A phenylalanine on a helix of the target, a MarR family transcriptional regulator from Pseudomonadota, lies at the center of this binding site, with leucines and a tryptophan to one side and charged residues to the other. The binder is a helical minibinder of 78 residues. All structures and effects described here come from computation, not from experiment.

Target sequence: MSQVAIPRSARIDSSKLTKSRSKQALRLWLRLFSCQSMIEDIIRVRLRDDHGITLPQFDVLAELDNADEPLTMSELSQHLVVSNGNITGVIDRLEREKFLKRVRSDQDRRVQYIQLTDSGQERFKAIAAEHETWVADLFSALDRDEVDQMINTLKKTKESIQGKSNKT

Starting binder: SNEELFAELRAILLQLREFPKRLADSEKAGEPKSKKLYEKAEKLFYKTLDFLENADEDEDVEEAKKYIKQAKEVMAEE

Predicted starting complex, target first:
Amino acid sequence: MSQVAIPRSARIDSSKLTKSRSKQALRLWLRLFSCQSMIEDIIRVRLRDDHGITLPQFDVLAELDNADEPLTMSELSQHLVVSNGNITGVIDRLEREKFLKRVRSDQDRRVQYIQLTDSGQERFKAIAAEHETWVADLFSALDRDEVDQMINTLKKTKESIQGKSNKT
Amino acid sequence: SNEELFAELRAILLQLREFPKRLADSEKAGEPKSKKLYEKAEKLFYKTLDFLENADEDEDVEEAKKYIKQAKEVMAEE
Repeated sequence: MSQVAIPRSARIDSSKLTKSRSKQALRLWLRLFSCQSMIEDIIRVRLRDDHGITLPQFDVLAELDNADEPLTMSELSQHLVVSNGNITGVIDRLEREKFLKRVRSDQDRRVQYIQLTDSGQERFKAIAAEHETWVADLFSALDRDEVDQMINTLKKTKESIQGKSNKT
Repeated sequence: SNEELFAELRAILLQLREFPKRLADSEKAGEPKSKKLYEKAEKLFYKTLDFLENADEDEDVEEAKKYIKQAKEVMAEE
């Protein structure tokens, strides 16, 4: 039957690995940063090589496809500002390629809406199917329970972070 | 102190991650020099990150100083 004893390597220097809670938190942060950076860079290369688009272009297409209604420039910029510093240039490029269009509001001519064209929607749907496959492959070493557990832990992490920024 | 040095390197790591985005958004993004600098910065970012994930703050002081210097040099090439 089983070996219930903890392996020597698992017990050695546990105090060093958890020297303080603050060092442990720093290590967690670096791991999250590493994983996100690696995922982002792999997706960026694949989008460029297979479809000739940049990651910010893909993000704009995805956000517009997900929207139930056309988005204002302000709304789109707010949704993407964390991931893209030059949203206007990205939108201009996609408009030149006929994947999106700008439409002025009849009710307030200062407001511009942005929406996918039919060509943009077709382009996004083709890329999105492959993108989902790439993301699934990147996590294929984790089983379903491990993925679910990580999702739940990340939900708690988001709540903890939001509690610190919502100082009411 | 060693803790201050490593905190500086972690702050530089964040700058080194954002540096390629600035290159990609510049009017010179398509130029060979900008593409080469982008690749250099990206490579250094991952080397620095791997170092920090595995570093011993008491024993790896000189290597940490090297990464700080290299990152500053790369970002100054802009």

Each trial makes substitutions in the parent sequence, the best design so far, and is judged against it.

## Trial 1

Problem: Binder Leu14 rests against target Trp29 and Phe33, Tyr38 grazes target Arg44, and Leu49 meets target Leu30 and Ser34. Is L14N+Y38V+L49R tolerated without loss of affinity?

Solution: No, predicted affinity falls sharply, and no reliable binding mode emerges. Polar side chains probably suit the two leucine sites poorly, though no single substitution can be blamed.

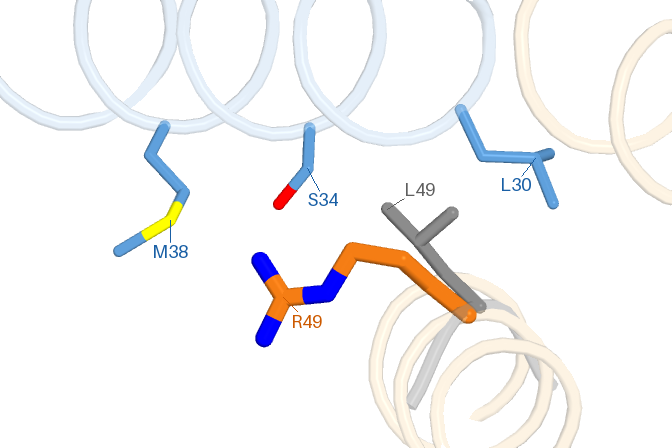
L49R, overlaid on the parent's pose near target Leu30, Ser34 and Met38, with the old side chain gray, the new one orange and target residues blue. Only one of the repeated predictions is pictured each time, with dashes for its possible hydrogen bonds; the description keeps to bonds found in a majority of the models.

## Trial 2

Problem: Binder Glu63, on helix 3, has no lasting contact with the target. Would the binder bind better or worse after E63Q?

Solution: Neither, predicted binding is similar, and the parent stays. Gln63 is also out of contact. A salt bridge appears between binder Glu27 and target Arg96, without evident benefit.

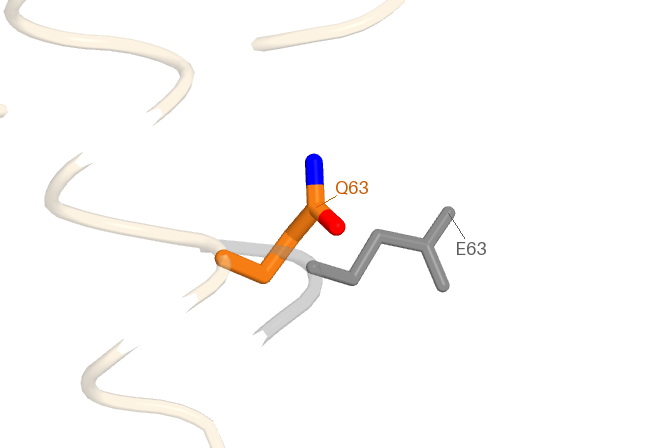
E63Q, with no target residue close enough to draw.

## Trial 3

Problem: Binder Asp25 brushes target Asn84 and Asn86, while Glu42 sits near the like charge of target Asp41. Is the interaction likely to be reinforced by D25Y+E42H?

Solution: No, it is predicted to be undermined. The variant cannot be placed with confidence, so contacts offer no explanation. Removing a repulsive charge is evidently not enough in this pairing.

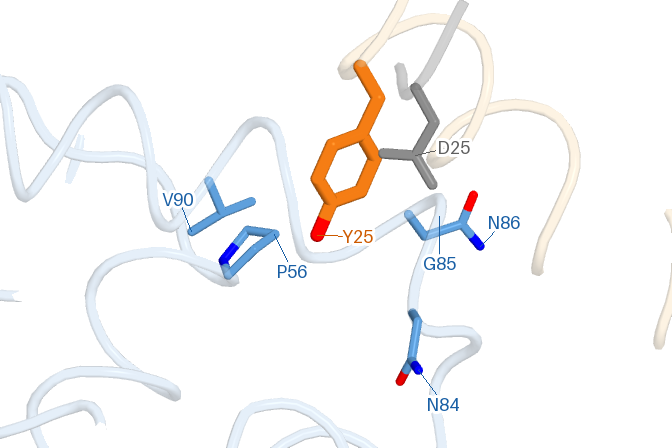
D25Y near target Pro56, Asn84, Gly85, Asn86 and Val90.

## Trial 4

Problem: Binder Leu14 touches target Trp29 and Phe33, and Phe45 touches Phe33 and Ser37. Binder Tyr46 lies against target Ser37, Met38 and Asp41, hydrogen bonding to Asp41 and the backbone of the other two. Is L14Y+F45W+Y46V tolerated?

Solution: No, a large loss of affinity is predicted, and the pose is uncertain. Larger rings may crowd Phe33, and valine cannot supply tyrosine's side-chain hydrogen bonds.

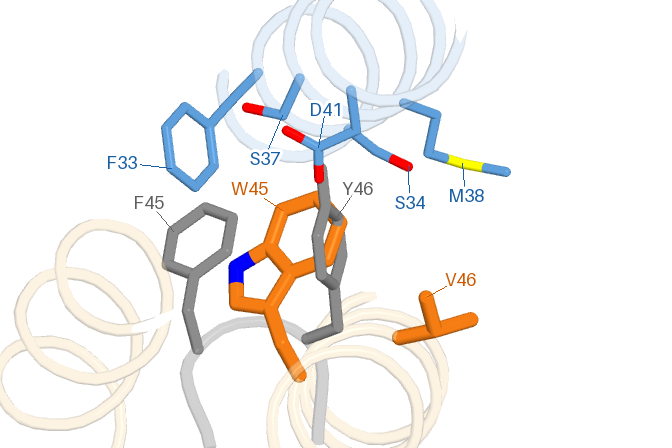
Y46V and F45W near target Phe33, Ser34, Ser37, Met38 and Asp41.

## Trial 5

Problem: Binder Leu13 and Phe45 both contact target Phe33, and Phe45 also reaches Ser37. Would binding be better or worse after L13Y+F45K?

Solution: Much worse, according to the prediction, which finds no dependable pose. Lysine brings a charge to a nonpolar contact and tyrosine adds bulk, so either could disturb the fit around Phe33.

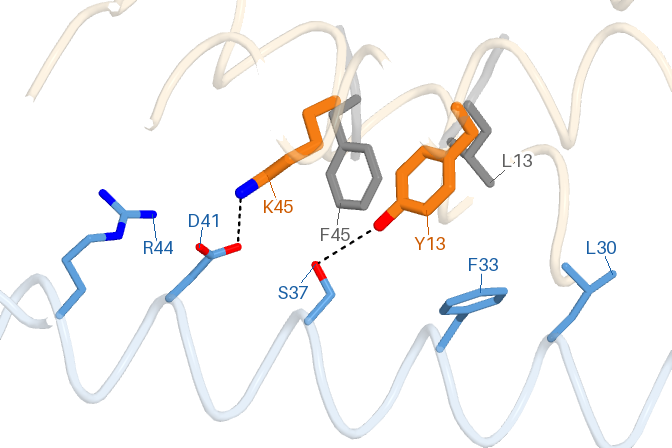
F45K and L13Y near target Leu30, Phe33, Ser37, Asp41 and Arg44.

## Trial 6

Problem: Binder Arg10 leans on target Leu26, and Leu13 on Phe33. Is R10Q+L13F likely to reinforce the interaction?

Solution: No, it is predicted to weaken greatly, leaving no convincing complex. Glutamine may cover Leu26 less well than arginine's long chain, or a rigid ring may fit badly at position 13.

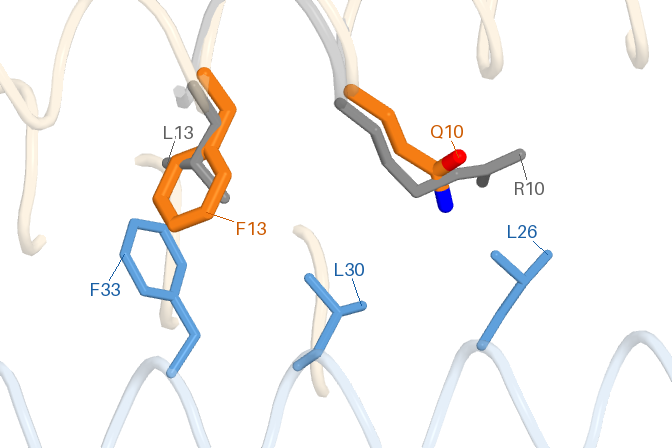
R10Q and L13F, overlaid on the parent's pose near target Leu26, Leu30 and Phe33.

## Trial 7

Problem: Binder Asp25 only skims target Asn84 and Asn86, whereas Tyr46 hydrogen bonds to target Ser37, Met38 and Asp41. Does affinity survive D25S+Y46L?

Solution: No, predicted affinity drops steeply, and the binder finds no settled position. Tyr46 is the likelier cause, since leucine, like valine earlier, lacks its ring and hydroxyl.

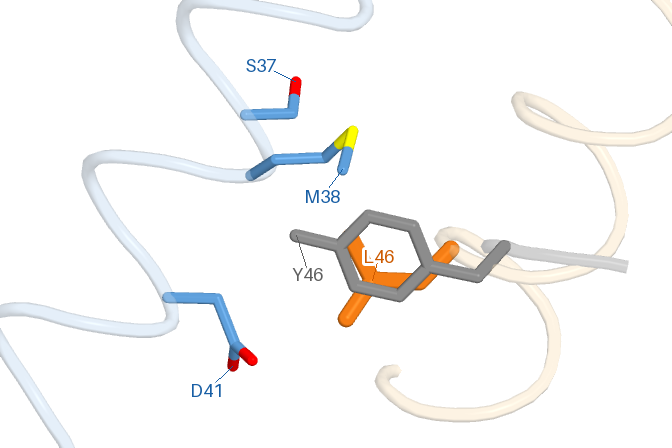
Y46L near target Ser37, Met38 and Asp41.

## Trial 8

Problem: Binder Arg17 lies along target Phe33 and Ser37 and forms salt bridges with Glu40 and Asp41, despite nearby Arg44. Binder Glu42 neighbors Asp41, and Leu49 contacts target Leu30 and Ser34. Is binding better or worse after R17F+E42D+L49Q?

Solution: Far worse, by prediction, with no trustworthy pose. Phenylalanine cannot form salt bridges, aspartate keeps the repulsion, and glutamine makes a nonpolar contact polar. Any of these may contribute.

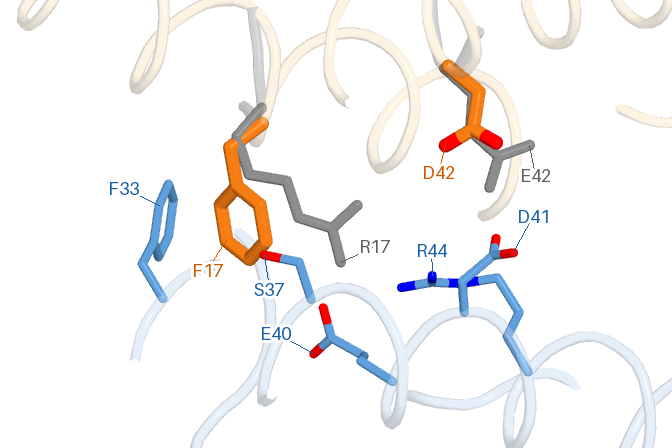
R17F and E42D near target Phe33, Ser37, Glu40, Asp41 and Arg44.

## Trial 9

Problem: Binder Arg10 touches target Leu26, and Arg17 links Phe33 and Ser37 to the acidic Glu40 and Asp41. Is the interaction likely to be strengthened by R10E+R17T?

Solution: No, it is expected to be severely undermined, and the binding mode is unresolved. Short, neutral threonine presumably cannot engage the acidic pair, although the charge reversal at position 10 may also matter.

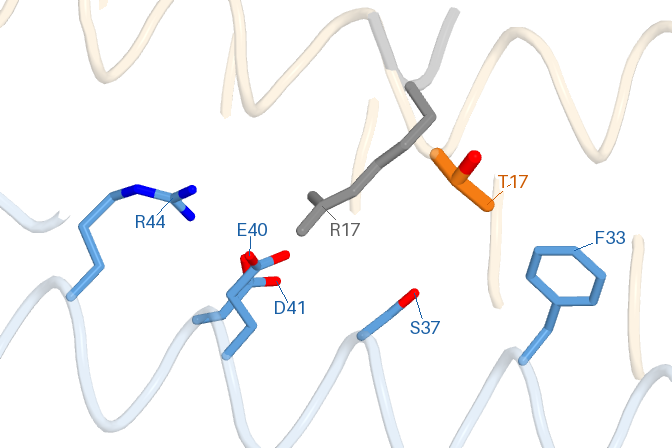
R17T near target Phe33, Ser37, Glu40, Asp41 and Arg44.

## Trial 10

Problem: Binder Arg17 pairs with target Glu40 and Asp41, while Glu42 faces Asp41 with a like charge. Is R17K+E42Q tolerated without loss of affinity?

Solution: No, affinity is predicted to fall. Lys17 keeps Phe33 and the Glu40 salt bridge but loses Ser37 and Asp41, and Gln42 only grazes Asp41. Arginine's broad guanidinium group probably spans both acids better than lysine's single amine.

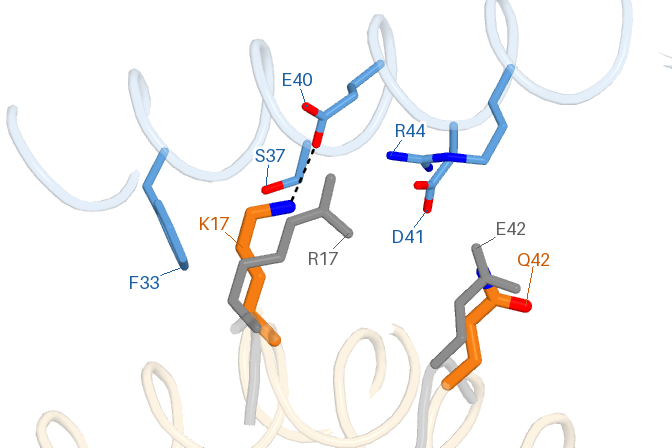
R17K and E42Q near target Phe33, Ser37, Glu40, Asp41 and Arg44.

## Trial 11

Problem: Binder Lys21 lightly touches target Val82 and Ser83. Would the binder bind better or worse after K21S?

Solution: Neither, it should bind similarly in the model, so the parent stays. Ser21 hydrogen bonds to target Arg44, but this peripheral contact seems to add little.

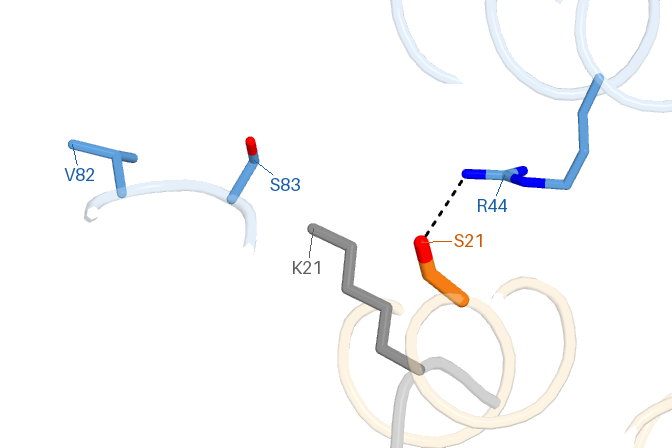
K21S near target Arg44, Val82 and Ser83.

## Trial 12

Problem: Binder Leu49 contacts target Leu30 and Ser34, and Glu53 lies against target Arg31, forming a salt bridge. Is L49I+E53I likely to reinforce the interaction?

Solution: Yes, it is predicted to be reinforced, and this variant becomes the parent. Ile49 adds Phe33 to its contacts, and Ile53 touches both Leu30 and Arg31. Wider nonpolar coverage apparently outweighs losing the salt bridge and the packing of binder Tyr46 against Asp41. The credit belongs to the pair.

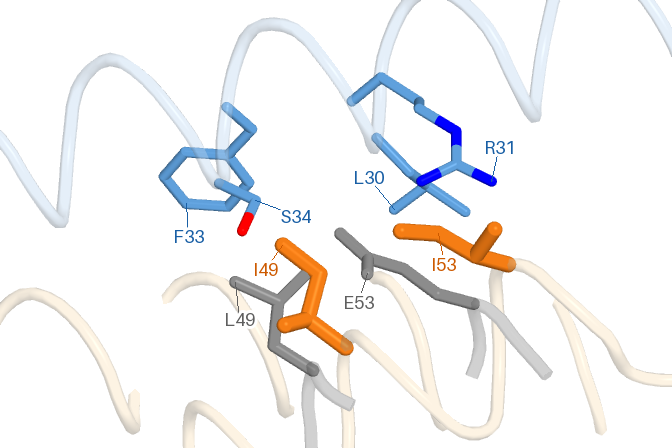
E53I and L49I near target Leu30, Arg31, Phe33 and Ser34.

## Trial 13

Problem: In the parent carrying L49I+E53I, binder Glu63 still makes no regular target contact. Is E63Q tolerated here?

Solution: Yes, with predicted affinity about unchanged, and it is not carried forward. Gln63 also stays clear of the target, which probably explains the indifference.

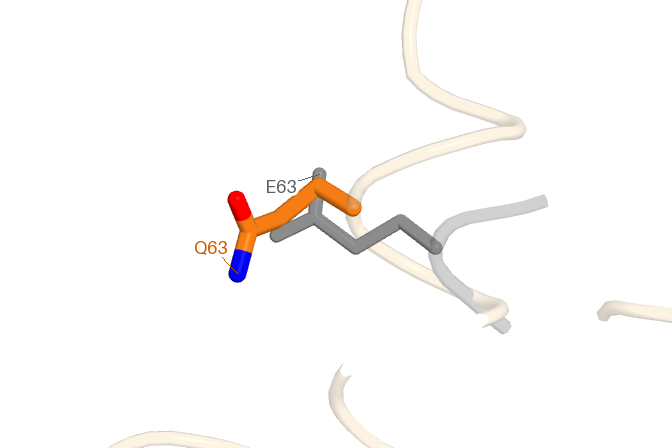
E63Q in the new parent, with no target residue within drawing range.

## Trial 14

Problem: Binder Ser1 has no stable target contact, Leu14 meets target Trp29 and Phe33, and Glu42 sits near target Asp41. Is binding better or worse after S1G+L14V+E42N?

Solution: Better, the model predicts, and all three substitutions enter the parent. Gly1 remains out of contact, Val14 keeps both aromatic partners, and Asn42 hydrogen bonds to Asp41. Trading repulsion for a hydrogen bond plausibly helps, but that change is not isolated, and histidine and glutamine here belong to poorer variants.

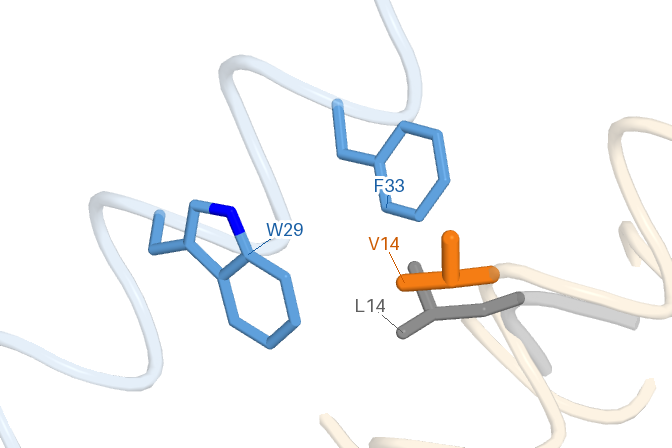
L14V near target Trp29 and Phe33.

## Trial 15

Problem: Binder Pro20, in helix 1, makes no persistent target contact. Is the interaction likely to be reinforced by P20V?

Solution: Yes, a stronger interaction is predicted, and P20V is carried forward. Val20 is also out of contact, but binder Ala24 now meets target Arg44. Binder Lys21 loses both a salt bridge with Glu40 and an unfavorable approach to Arg44. Since proline distorts helices, its removal may let helix 1 settle better.

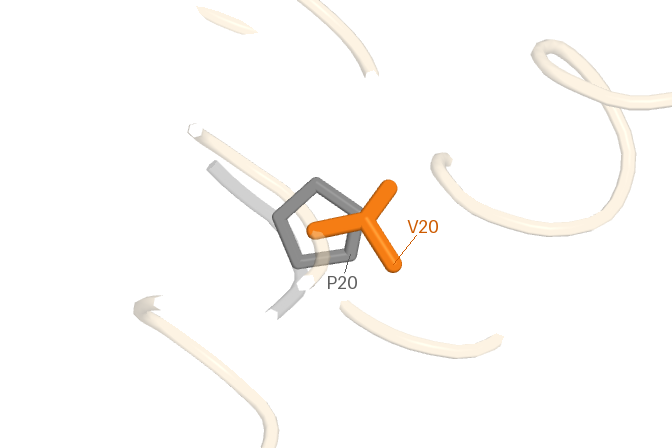
P20V, with no target residue near enough to show.

## Trial 16

Problem: Binder Leu13 touches target Phe33, Asn42 hydrogen bonds to Asp41, and Glu57 forms a salt bridge with target Lys23. Is L13Y+N42H+E57S tolerated without loss of affinity?

Solution: No, a large loss is predicted, and the parent stays. Tyr13 touches Leu30 and Phe33, His42 keeps the hydrogen bond, and binder Lys21 meets Arg44. However, Ser57 loses Lys23, binder Val14 loses Trp29 and Phe33, and Arg10 loses Trp29. The bulky tyrosine may push helix 1 off the aromatic patch, and the missing salt bridge may add to the cost.

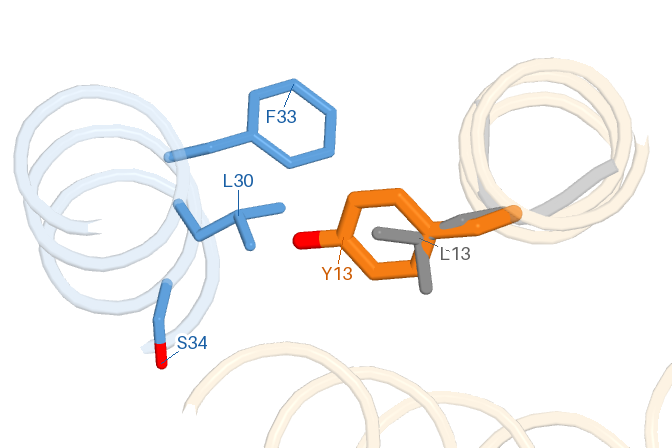
L13Y near target Leu30, Phe33 and Ser34.

## What the target wants

The best design comes from trial 15 and carries S1G+L14V+P20V+E42N+L49I+E53I. It is predicted to bind far better than the start, with a confidently modelled interface.

Final binder: GNEELFAELRAILVQLREFVKRLADSEKAGEPKSKKLYEKANKLFYKTIDFLINADEDEDVEEAKKYIKQAKEVMAEE

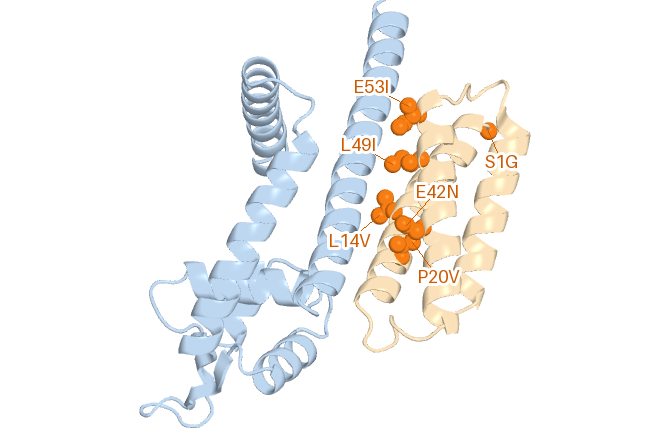
The final complex, with the target pale blue, the binder pale orange and side chains that differ from the start as orange spheres.

The predictions favor a close nonpolar fit around target Trp29, Leu30 and Phe33, supplied by aliphatic residues at binder positions 13, 14, 49 and 53 and phenylalanine at 45. Beside this patch, they favor Arg17 spanning target Glu40 and Asp41, Tyr46 hydrogen bonding to Ser37, Met38 and Asp41, and neutral Asn42 facing Asp41. Valine is preferred to proline at position 20.

At the edges of the final model, binder Arg10 covers target Leu26 and Trp29, Glu57 pairs with Lys23, and Asp25 pairs with Arg44 and touches Pro56. Positions 21 and 63 appear tolerant of the substitutions tried.

The predictions argue against aromatic rings at 13 or 14, polar or charged residues at 14, 45 or 49, and replacing Arg10, Arg17, Phe45 or Tyr46. These warnings all come from combined substitutions, so each is an inference.